Client: The target is LptC, a periplasmic protein of the lipopolysaccharide export system, here from a Gemmatimonadota bacterium. The binder is a 70-residue minibinder.
Target sequence: MSRIHARYGGRAALVGLLLLVAGCEETTTTNVVSEELVRLEADNLVLGMEHEITQSGVRYAQLHADTAYYYQNEGKYELHQLSLVVYTTTGVERATMTSEWGELTEANESMIARRNVVLLLPDRDGKLETSELHYDPVNERFWSDSATVFTEGTRVTRGTGFESDLNFQNVSVTGASIRGRSPLRF
Starting binder sequence: QREFKFPPGVPPEVLLDPPEVKKFVKENEEEVLKNDSQAFLDYETPKGPRQLIVQNKDAFLALKKLVEEV

A model of the two together, with the target as the first chain:
């Protein structure tokens, strides 16, 4: 029996046959979608994605994306208009990170944020800006190898990257030069 | 400016043109807005079944706004 190719747009019939290769009829599907949706190669399209990250059974962070594409073969989400809120163990917002693009690896919850990355640290009046940021839960760090500007009040630190622990207690701008009000220490 | 943004290369009118997305919005609106529930649109591709997932009321309202802004 010859195989039936389903290249006929908009029309399908199913003819059930035996064993080696059944001829397929065209089906009249009840869920006709646009050709553009068919061309989206993601396995799922998620609008308003929300994902909770826990550590030792306690909420550590909440991830939001306006749009997420899930790719099952890679075990990854491609995220658009990403935000991540990191909490204290008592539920206070400790940090807020936003970016235009992100990638979440399902297996270990590691994440990459790209394009207009902004990290806010309200308890120290801090704002950190970079083009790429990594969340690495395996090694328990946030880091970037991209140009970083960290502003705390009037102090501005510029460097070639940054690193931090998961609770932002030890934030370090790498390759840094420091600007701000100078206390005449020379 | 719109608050809800689609990724580059997938313009809103391309995703929101099909009558089935408009039907999906109409059929699910009452339940989603009342209960802040998820809604699912299943569709077929040559590579198998796929799913549009609208995870909450806010995302649903964003989709509805896009579908109705023409």
């Amino acid at each position: 029996m010859s195989r039936i190719h389903a290249r006929y747009g908009g029309r399908a019939a199913l003819v059930g046959l035996l064993l080696l290769v059944a001829g397929c009829e065209e089906t009249t599907t009840t869920n006709v979608v646009s050709e553009e949706l068919v061309r989206l190669e993601a396995d799922n399209l998620v609008l308003g994605m929300e994902h909770e990250i826990t550590q030792s059974g306690v909420r550590y962070a909440q991830l939001h994306a306006d749009t997420a594409y899930y790719y099952q073969n890679e075990g990854k989400y491609e995220l658009h208009q990403l935000s991540l809120v990191v909490y204290t163990t008592t539920g206070v917002e400790r940090a807020t990170m936003t970016s235009e693009w992100g990638e979440l690896t399902e297996a270990n919850e590691s994440m990459i944020a790209r394009r207009n990355v902004v990290l806010l640290l309200p308890d120290r009046d801090g704002k950190l800006e970079t083009s790429e940021l990594h969340y690495d839960p395996v090694n328990e760090r946030f880091w970037s190898d991209s140009a970083t500007v960290f502003t705390e009040g009037t102090r501005v630190t510029r460097g070639t990257g940054f690193e931090s622990d998961l609770n932002f207690q030890n934030v370090s701008v790498t390759g840094a030069s420091i600007r701000g009000r100078s206390p005449l220490r020379f | 400016q719109r608050e809800f943004k689609f990724p580059p290369g997938v313009p809103p009118e391309v995703l929101l043109d099909p009558p089935e997305v408009k039907k999906f919005v109409k059929e699910n609106e009452e339940e989603v807005l009342k209960n802040d529930s998820q809604a699912f649109l299943d569709y077929e591709t040559p590579k198998g079944p796929r799913q549009l997932i609208v995870q909450n009321k806010d995302a649903f309202l964003a989709l509805k706004k896009l579908v109705e802004e023409v």
What does the binder face on the target?

Consultant: Mostly a target strand, Asp43 to Leu47, with Gly48 just beyond it. The binder's second strand pairs with it through Gln51 and Ile53, while Leu52, Phe6, Ala59 and Leu63 cover its leucines. To one side lie the target's Leu40 and Glu41; to the other, Asp66, Thr67, Tyr69, His80 and Gln81. The surface is largely greasy, with acidic residues around it. Both the structures and the binding effects discussed here come from computer prediction, not from laboratory measurement.

Client: Start with Leu52Trp, in that second strand. What does the leucine do?

Consultant: Leu52 rests against the target's Leu45 and Leu47. With tryptophan there, the binder is much less likely to bind, by the model, so the parent sequence stays. The model doesn't settle on a reliable arrangement, so no new contacts can be read. Tryptophan's bulk may be too much for a place that holds leucine.

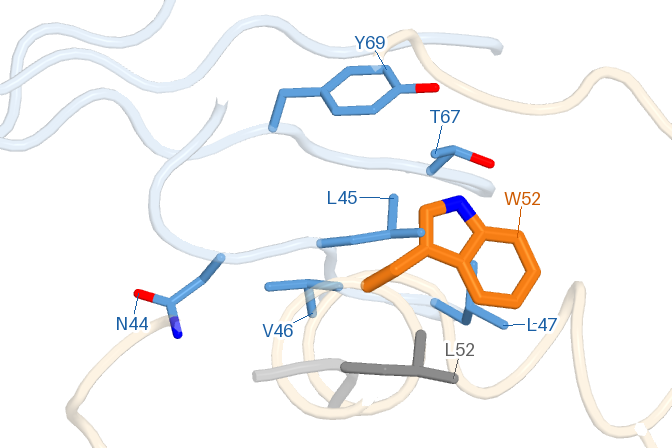
Leu52Trp laid onto the earlier design's pose, with the old side chain gray, the new one orange, and target residues Asn44, Leu45, Val46, Leu47, Thr67 and Tyr69 blue. The close-ups each come from a single predicted structure, whose polar contacts are dashed; only those that persist from model to model count as bonds in the text.

Client: Next is Lys5Ile, in the loop near the binder's start. What is at stake?

Consultant: Lys5 makes a backbone hydrogen bond to the target's Asp66 and lies against its Gln81. The substitution is expected neither to help nor to hurt, and the parent sequence is kept. Ile5 retains both contacts, even though the binder shifts and Tyr43 and Pro46 lose theirs with Val33, Leu37 and Val38. A hydrogen bond made by the backbone can survive a change of side chain, which probably explains the tolerance.

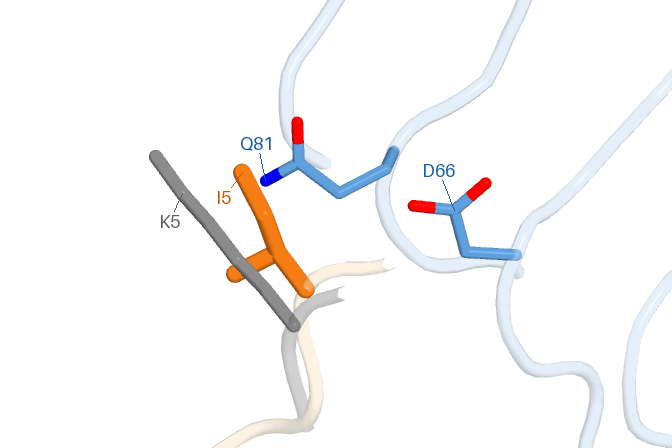
Lys5Ile, with the old binder laid onto the new pose and target residues Asp66 and Gln81 drawn.

Client: What about Asp42Asn, in the first strand?

Consultant: Asp42 contributes a backbone hydrogen bond to the target's Asn31. Predicted binding is essentially level after the substitution, so the parent sequence carries on. Asn42 has no lasting contact with the target, while Arg2 now reaches His64 as the binder shifts. The bond to Asn31 seems to count for little.

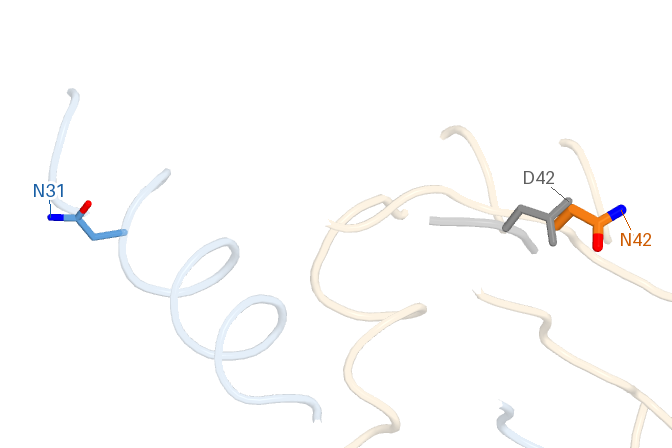
Asp42Asn, with target residue Asn31 drawn.

Client: Then a pair, Leu15Lys + Gln51Lys. Where do they sit?

Consultant: Leu15, in the first helix, covers the target's Leu37 and Leu40. Gln51, in the second strand, pairs backbone to backbone with Leu45. Together the substitutions are predicted to weaken binding, and the parent sequence remains. Lys51 keeps its pairing, but Lys15 loses the leucines, and the binder settles differently. A charged side chain suits a greasy patch poorly, which may be part of the reason, though this trial can't divide the blame.

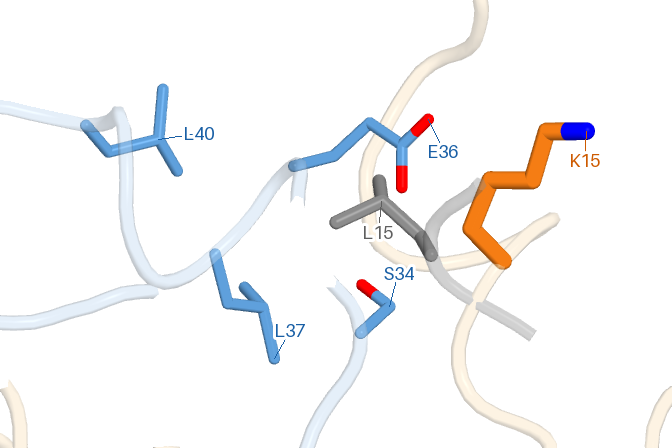
Leu15Lys, with target residues Ser34, Glu36, Leu37 and Leu40 drawn.

Client: Back to position 5, with Lys5Arg. Does the positive charge carry over?

Consultant: It does, and Lys5 starts from the same contacts, with Asp66 and Gln81. The model sees no real difference in binding, and the parent sequence is unchanged. Arg5 repeats both contacts despite a small shift, as might be expected when size and charge are so similar.

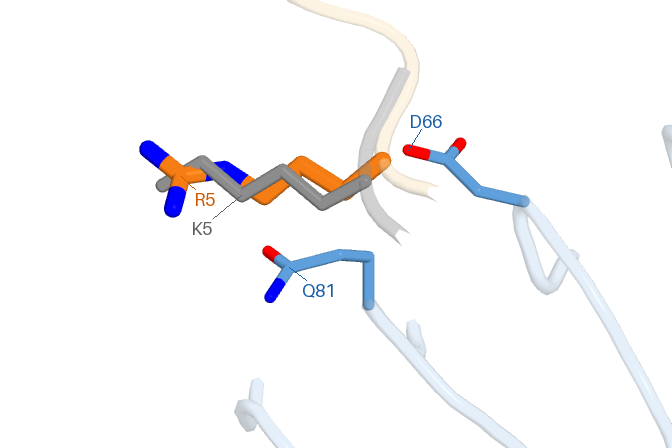
Lys5Arg, with target residues Asp66 and Gln81 drawn.

Client: And Pro8Lys, at the start of the first helix?

Consultant: Pro8 has no steady contact with the target. The change leaves the predicted binding about where it was, so the parent sequence holds. Lys8 finds no partner either. Elsewhere the contacts trade: Arg2 and Phe4 reach His64, while Asn56 loses its hydrogen bond to the backbone of Gly48. With nothing touching at position 8 before or after, a flat result is unsurprising.

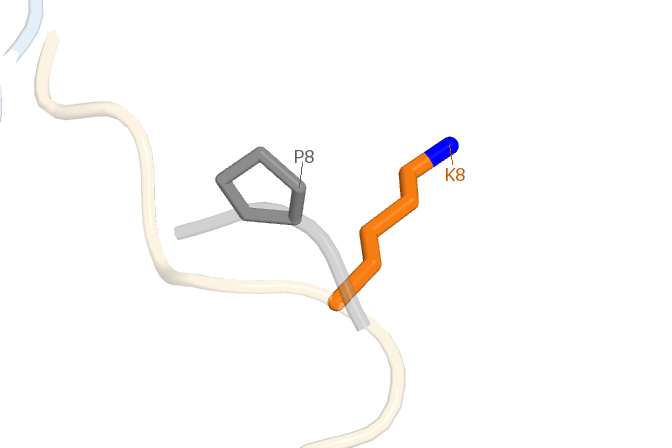
Pro8Lys, with the old binder laid onto the new pose and no target residue close enough to be drawn.

Client: The next trial joins Pro12Ala + Gln51Arg. What do the old residues do?

Consultant: Pro12, in the first helix, touches nothing steadily; Gln51 has its backbone pairing with Leu45. The pair is predicted to strengthen binding, and this double variant becomes the parent sequence. Arg51 pairs through its backbone with Asp43 as well as Leu45, while Tyr43 and Pro46 give up their contacts with Val33, Leu37 and Val38. A positive charge near Asp43 may help, but the two substitutions aren't tested apart.

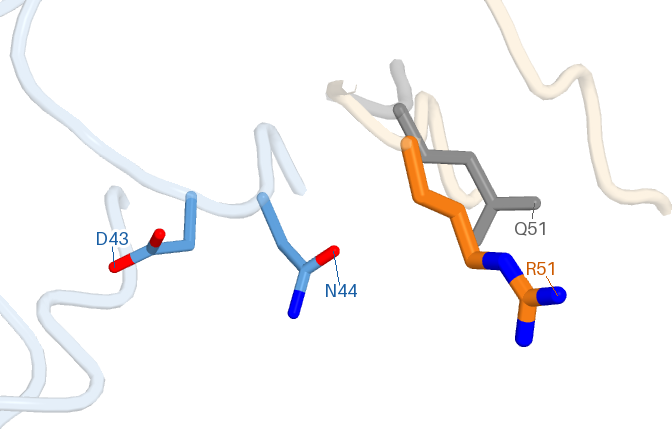
Gln51Arg, with target residues Asp43 and Asn44 drawn.

Client: On that new parent, consider Phe6Thr.

Consultant: Phe6 is a loop residue lying on the target's Leu47. The threonine version is less likely to bind, by the model, and isn't carried forward. Thr6 has no steady contact, and neighbouring Lys5 loses Gln81. Threonine is smaller and more polar than phenylalanine, so it probably covers Leu47 less well.

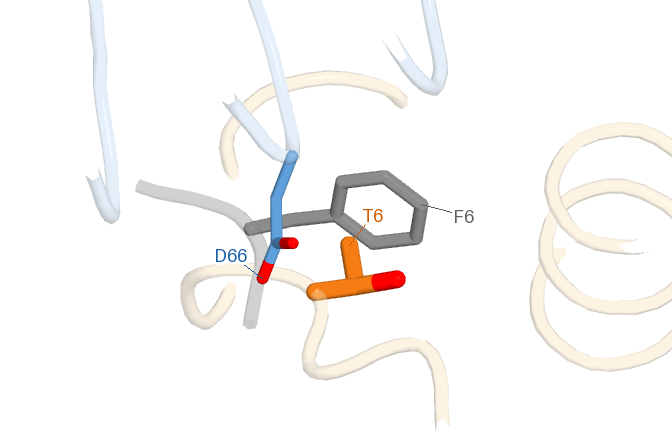
Phe6Thr, with the old binder laid onto the new pose and target residue Asp66 drawn.

Client: Now Arg2Met + Phe6Leu. What does Arg2 contribute?

Consultant: Arg2 hydrogen-bonds to His64, lies against it, and forms a salt bridge with Asp66. Phe6 again covers Leu47. Making both substitutions is expected to hurt, so the parent sequence stays. Neither new side chain holds a steady contact, and Lys5 loses its backbone bond to Asp66. Methionine has no charge to pair with Asp66, a likely cost, but the share due to Leu6 is unknown.

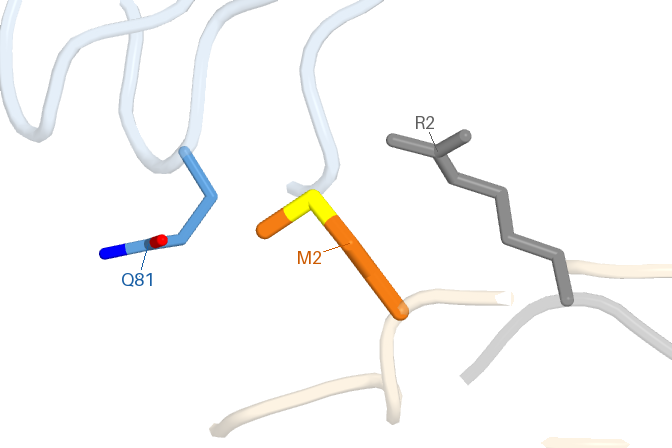
Arg2Met, with the old binder laid onto the new pose and target residue Gln81 drawn.

Client: Arg50Lys keeps the charge in the second strand. What does the arginine hold?

Consultant: Its side chain hydrogen-bonds to the backbone of the target's Leu40 and Ala42. Predicted binding drops with lysine, and the parent sequence is retained. Yet Lys50 keeps those hydrogen bonds and also lies against Ala42 and Asp43. The contacts therefore don't explain the loss; they show only that matching the charge isn't enough.

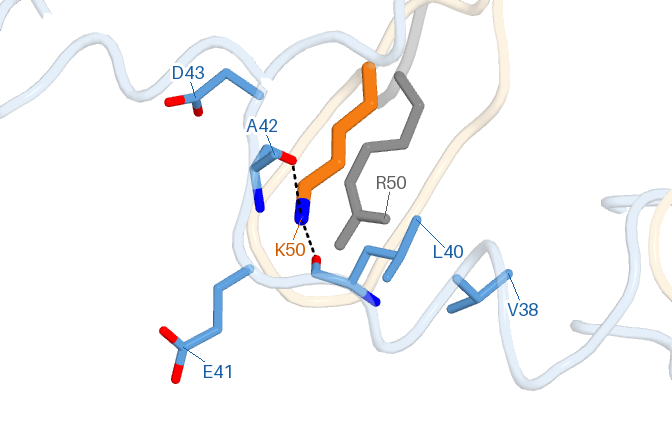
Arg50Lys, with target residues Val38, Leu40, Glu41, Ala42 and Asp43 drawn.

Client: What of Ala59Glu, in the third helix?

Consultant: Ala59 sits on Leu47. Glutamate makes the binder far less likely to bind, by the model, and the parent sequence is kept. No dependable arrangement emerges, so the new contacts stay unknown. A larger, negatively charged side chain is probably a poor match for a leucine.

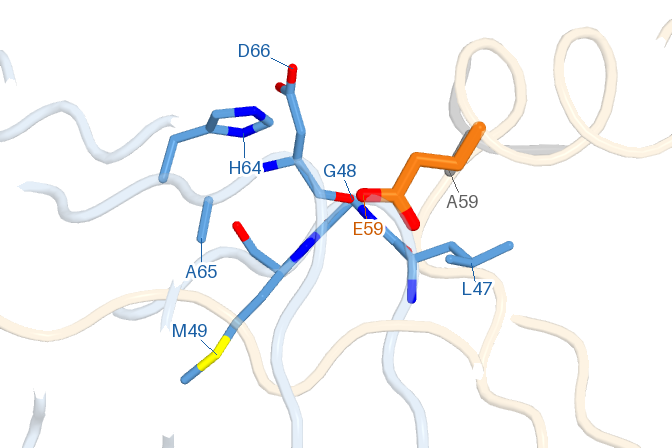
Ala59Glu laid onto the earlier design's pose, with target residues Leu47, Gly48, Met49, His64, Ala65 and Asp66 drawn.

Client: And Gln55Lys, in the loop after the second strand?

Consultant: Gln55 pairs with Leu47, backbone to backbone. Swapping in lysine is expected to make little difference, and the parent sequence stands. Lys55 keeps the pairing and adds contact with Val46, Leu47 and Gly48. That extra contact brings no predicted gain, and the model's contacts don't say why.

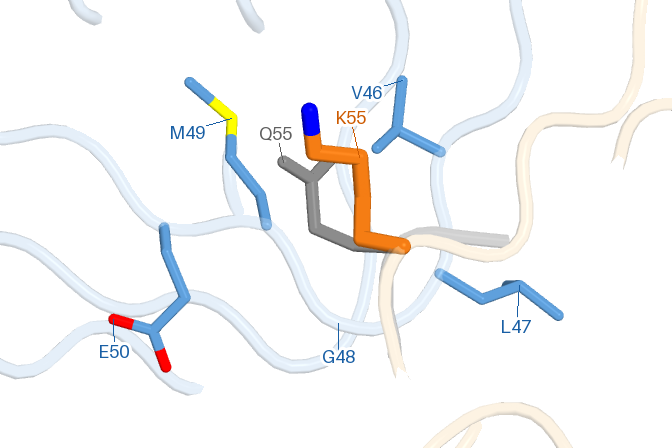
Gln55Lys, with target residues Val46, Leu47, Gly48, Met49 and Glu50 drawn.

Client: Lys5Ile returns, now joined by Thr45Gly. What does each old residue touch here?

Consultant: Lys5 still has its backbone bond to Asp66 and its contact with Gln81; Thr45, in a loop, has no steady contact. The pair is predicted to weaken binding, leaving the parent sequence in place. Ile5 loses both contacts, and Arg2 loses its hydrogen bond to His64. Lys5Ile alone was neutral on the earlier parent, so either Gly45, which may loosen the loop, or the changed background could be responsible.

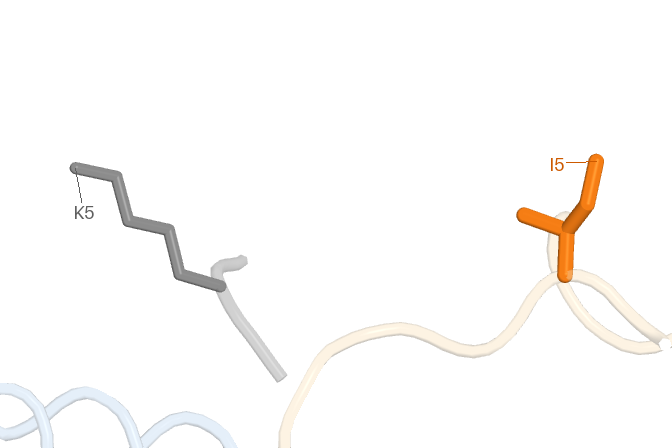
Lys5Ile from the paired trial, with the old binder laid onto the new pose and no target residue close enough to be drawn.

Client: Lys5Arg also returns, alone, on the current parent.

Consultant: The lysine's contacts are the same two, Asp66 and Gln81. Again the model predicts no meaningful change, and the parent sequence is kept. Arg5 preserves both contacts through a slight shift. The similar size and charge probably account for it here too.

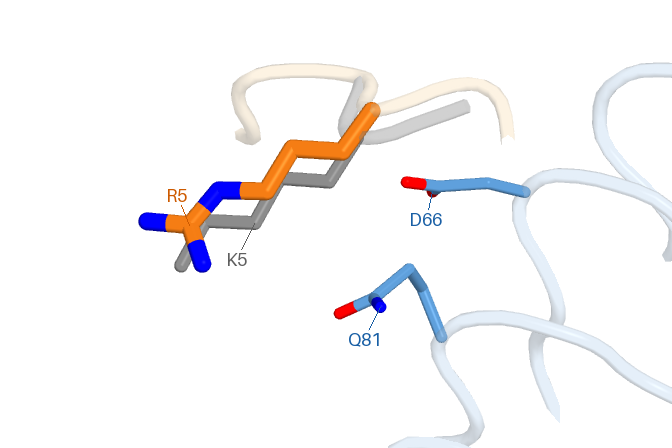
Lys5Arg on the current parent, with the old binder laid onto the new pose and target residues Asp66 and Gln81 drawn.

Client: Next, Glu13Phe + Ala59Ile. What do these positions do beforehand?

Consultant: Glu13, in the first helix, hydrogen-bonds to the target's Tyr69 and lies against it; Ala59 covers Leu47. The double variant is expected to hurt binding badly, so the parent sequence remains. Phe13 finds no steady contact. Ile59 touches Leu47 and Gly48, but Phe4 loses Gly48 and Lys5 loses both Asp66 and Gln81. Crowding by the larger Ile59 is one possibility, though this trial alone can't separate the two.

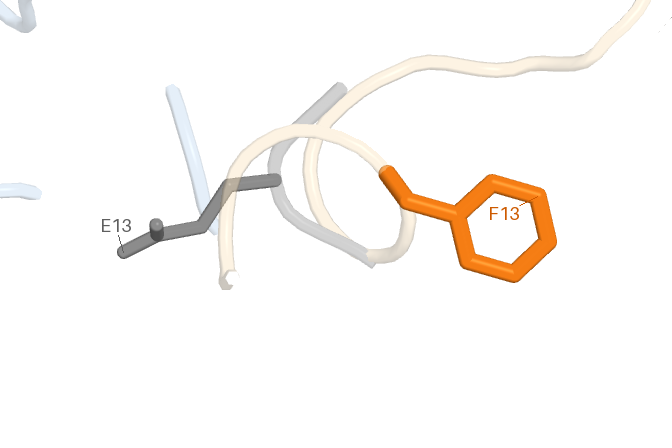
Glu13Phe from the paired trial, with the old binder laid onto the new pose and no target residue close enough to be drawn.

Client: And Glu13Phe by itself, on the same parent?

Consultant: The glutamate's contacts with Tyr69 are again what is given up. This time the binder is more likely to bind, by the model, and the variant becomes the parent sequence. Phe13 now lies on Leu40 and Leu45, Pro8 reaches Glu36, Val10 reaches Leu47, and Tyr43 hydrogen-bonds to the backbone of Leu40. A greasy aromatic ring probably suits those leucines better than a charged side chain. The comparison also puts the previous trial's loss on adding Ala59Ile.

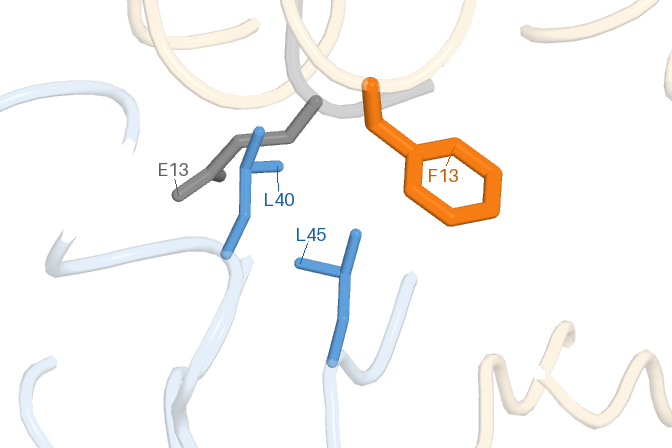
Glu13Phe alone, with the old binder laid onto the new pose and target residues Leu40 and Leu45 drawn.

Client: On this parent, take Pro8Tyr + Asp17Phe.

Consultant: Pro8 touches the target's Glu36, and Asp17, in the loop after the first helix, touches Ala13. Together the substitutions are predicted to weaken binding severely, and the parent sequence is not replaced. Tyr8 keeps Glu36, Phe17 has no steady contact, and Pro46 loses Glu41. Those losses look small beside the predicted drop, so the contacts don't fully explain it, and neither substitution can be singled out.

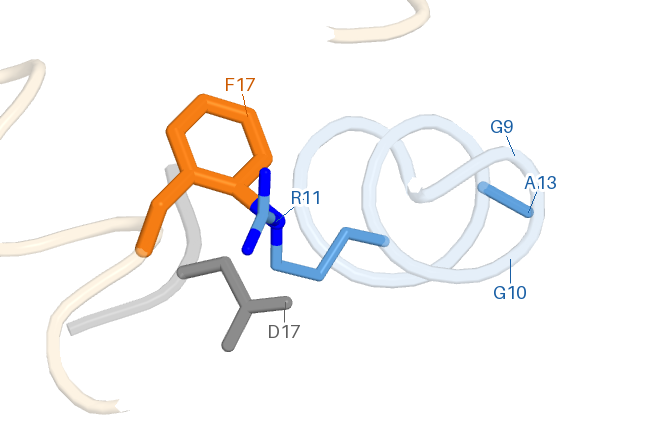
Asp17Phe, with target residues Gly9, Gly10, Arg11 and Ala13 drawn.

Client: Which sequence is best overall?

Consultant: The one carrying Pro12Ala, Gln51Arg and Glu13Phe. It is predicted to bind far better than the starting design, and the model is confident of its interface.
Final binder sequence: QREFKFPPGVPAFVLLDPPEVKKFVKENEEEVLKNDSQAFLDYETPKGPRRLIVQNKDAFLALKKLVEEV

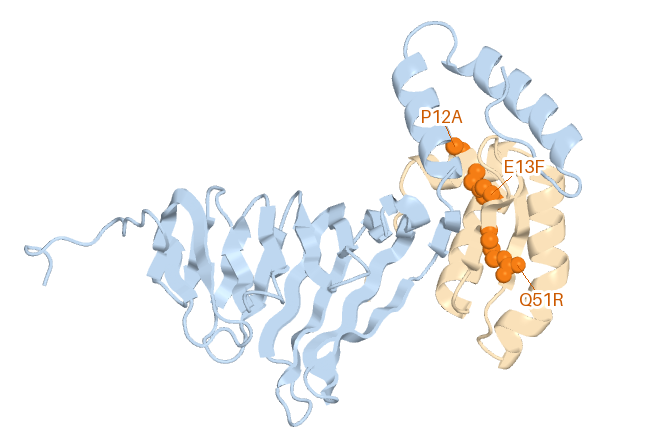
The whole final complex, with the target pale blue, the binder pale orange, and the side chains that differ from the start shown as orange spheres.

Client: So what does this target want from a binder?

Consultant: The predictions favor a strand that pairs with the target's Asp43 to Leu47, as binder residues 51, 53 and 55 do through their backbones. Arginine at 51 belongs to a better design, though its own share is untested apart from Pro12Ala.

Over the target's leucines, they favor greasy side chains of the right size: leucine rather than tryptophan at 52, phenylalanine rather than threonine at 6, and phenylalanine at 13 facing Leu40 and Leu45. Position 59 is tight: keep alanine, since glutamate, and isoleucine alongside Phe13, both fare far worse.

Near the acidic residues, arginine is the safer choice at 50, where even lysine does worse. Arginine at 2 pairs with Asp66, though it was replaced only together with Phe6. Position 5 accepts lysine or arginine; isoleucine is neutral once and part of a losing pair once. Position 55 accepts glutamine or lysine.

What to avoid is charge against the leucines and extra bulk where the fit is close. Treat Leu15Lys, Thr45Gly, Pro8Tyr and Asp17Phe with caution too, remembering that each was tried only in a pair.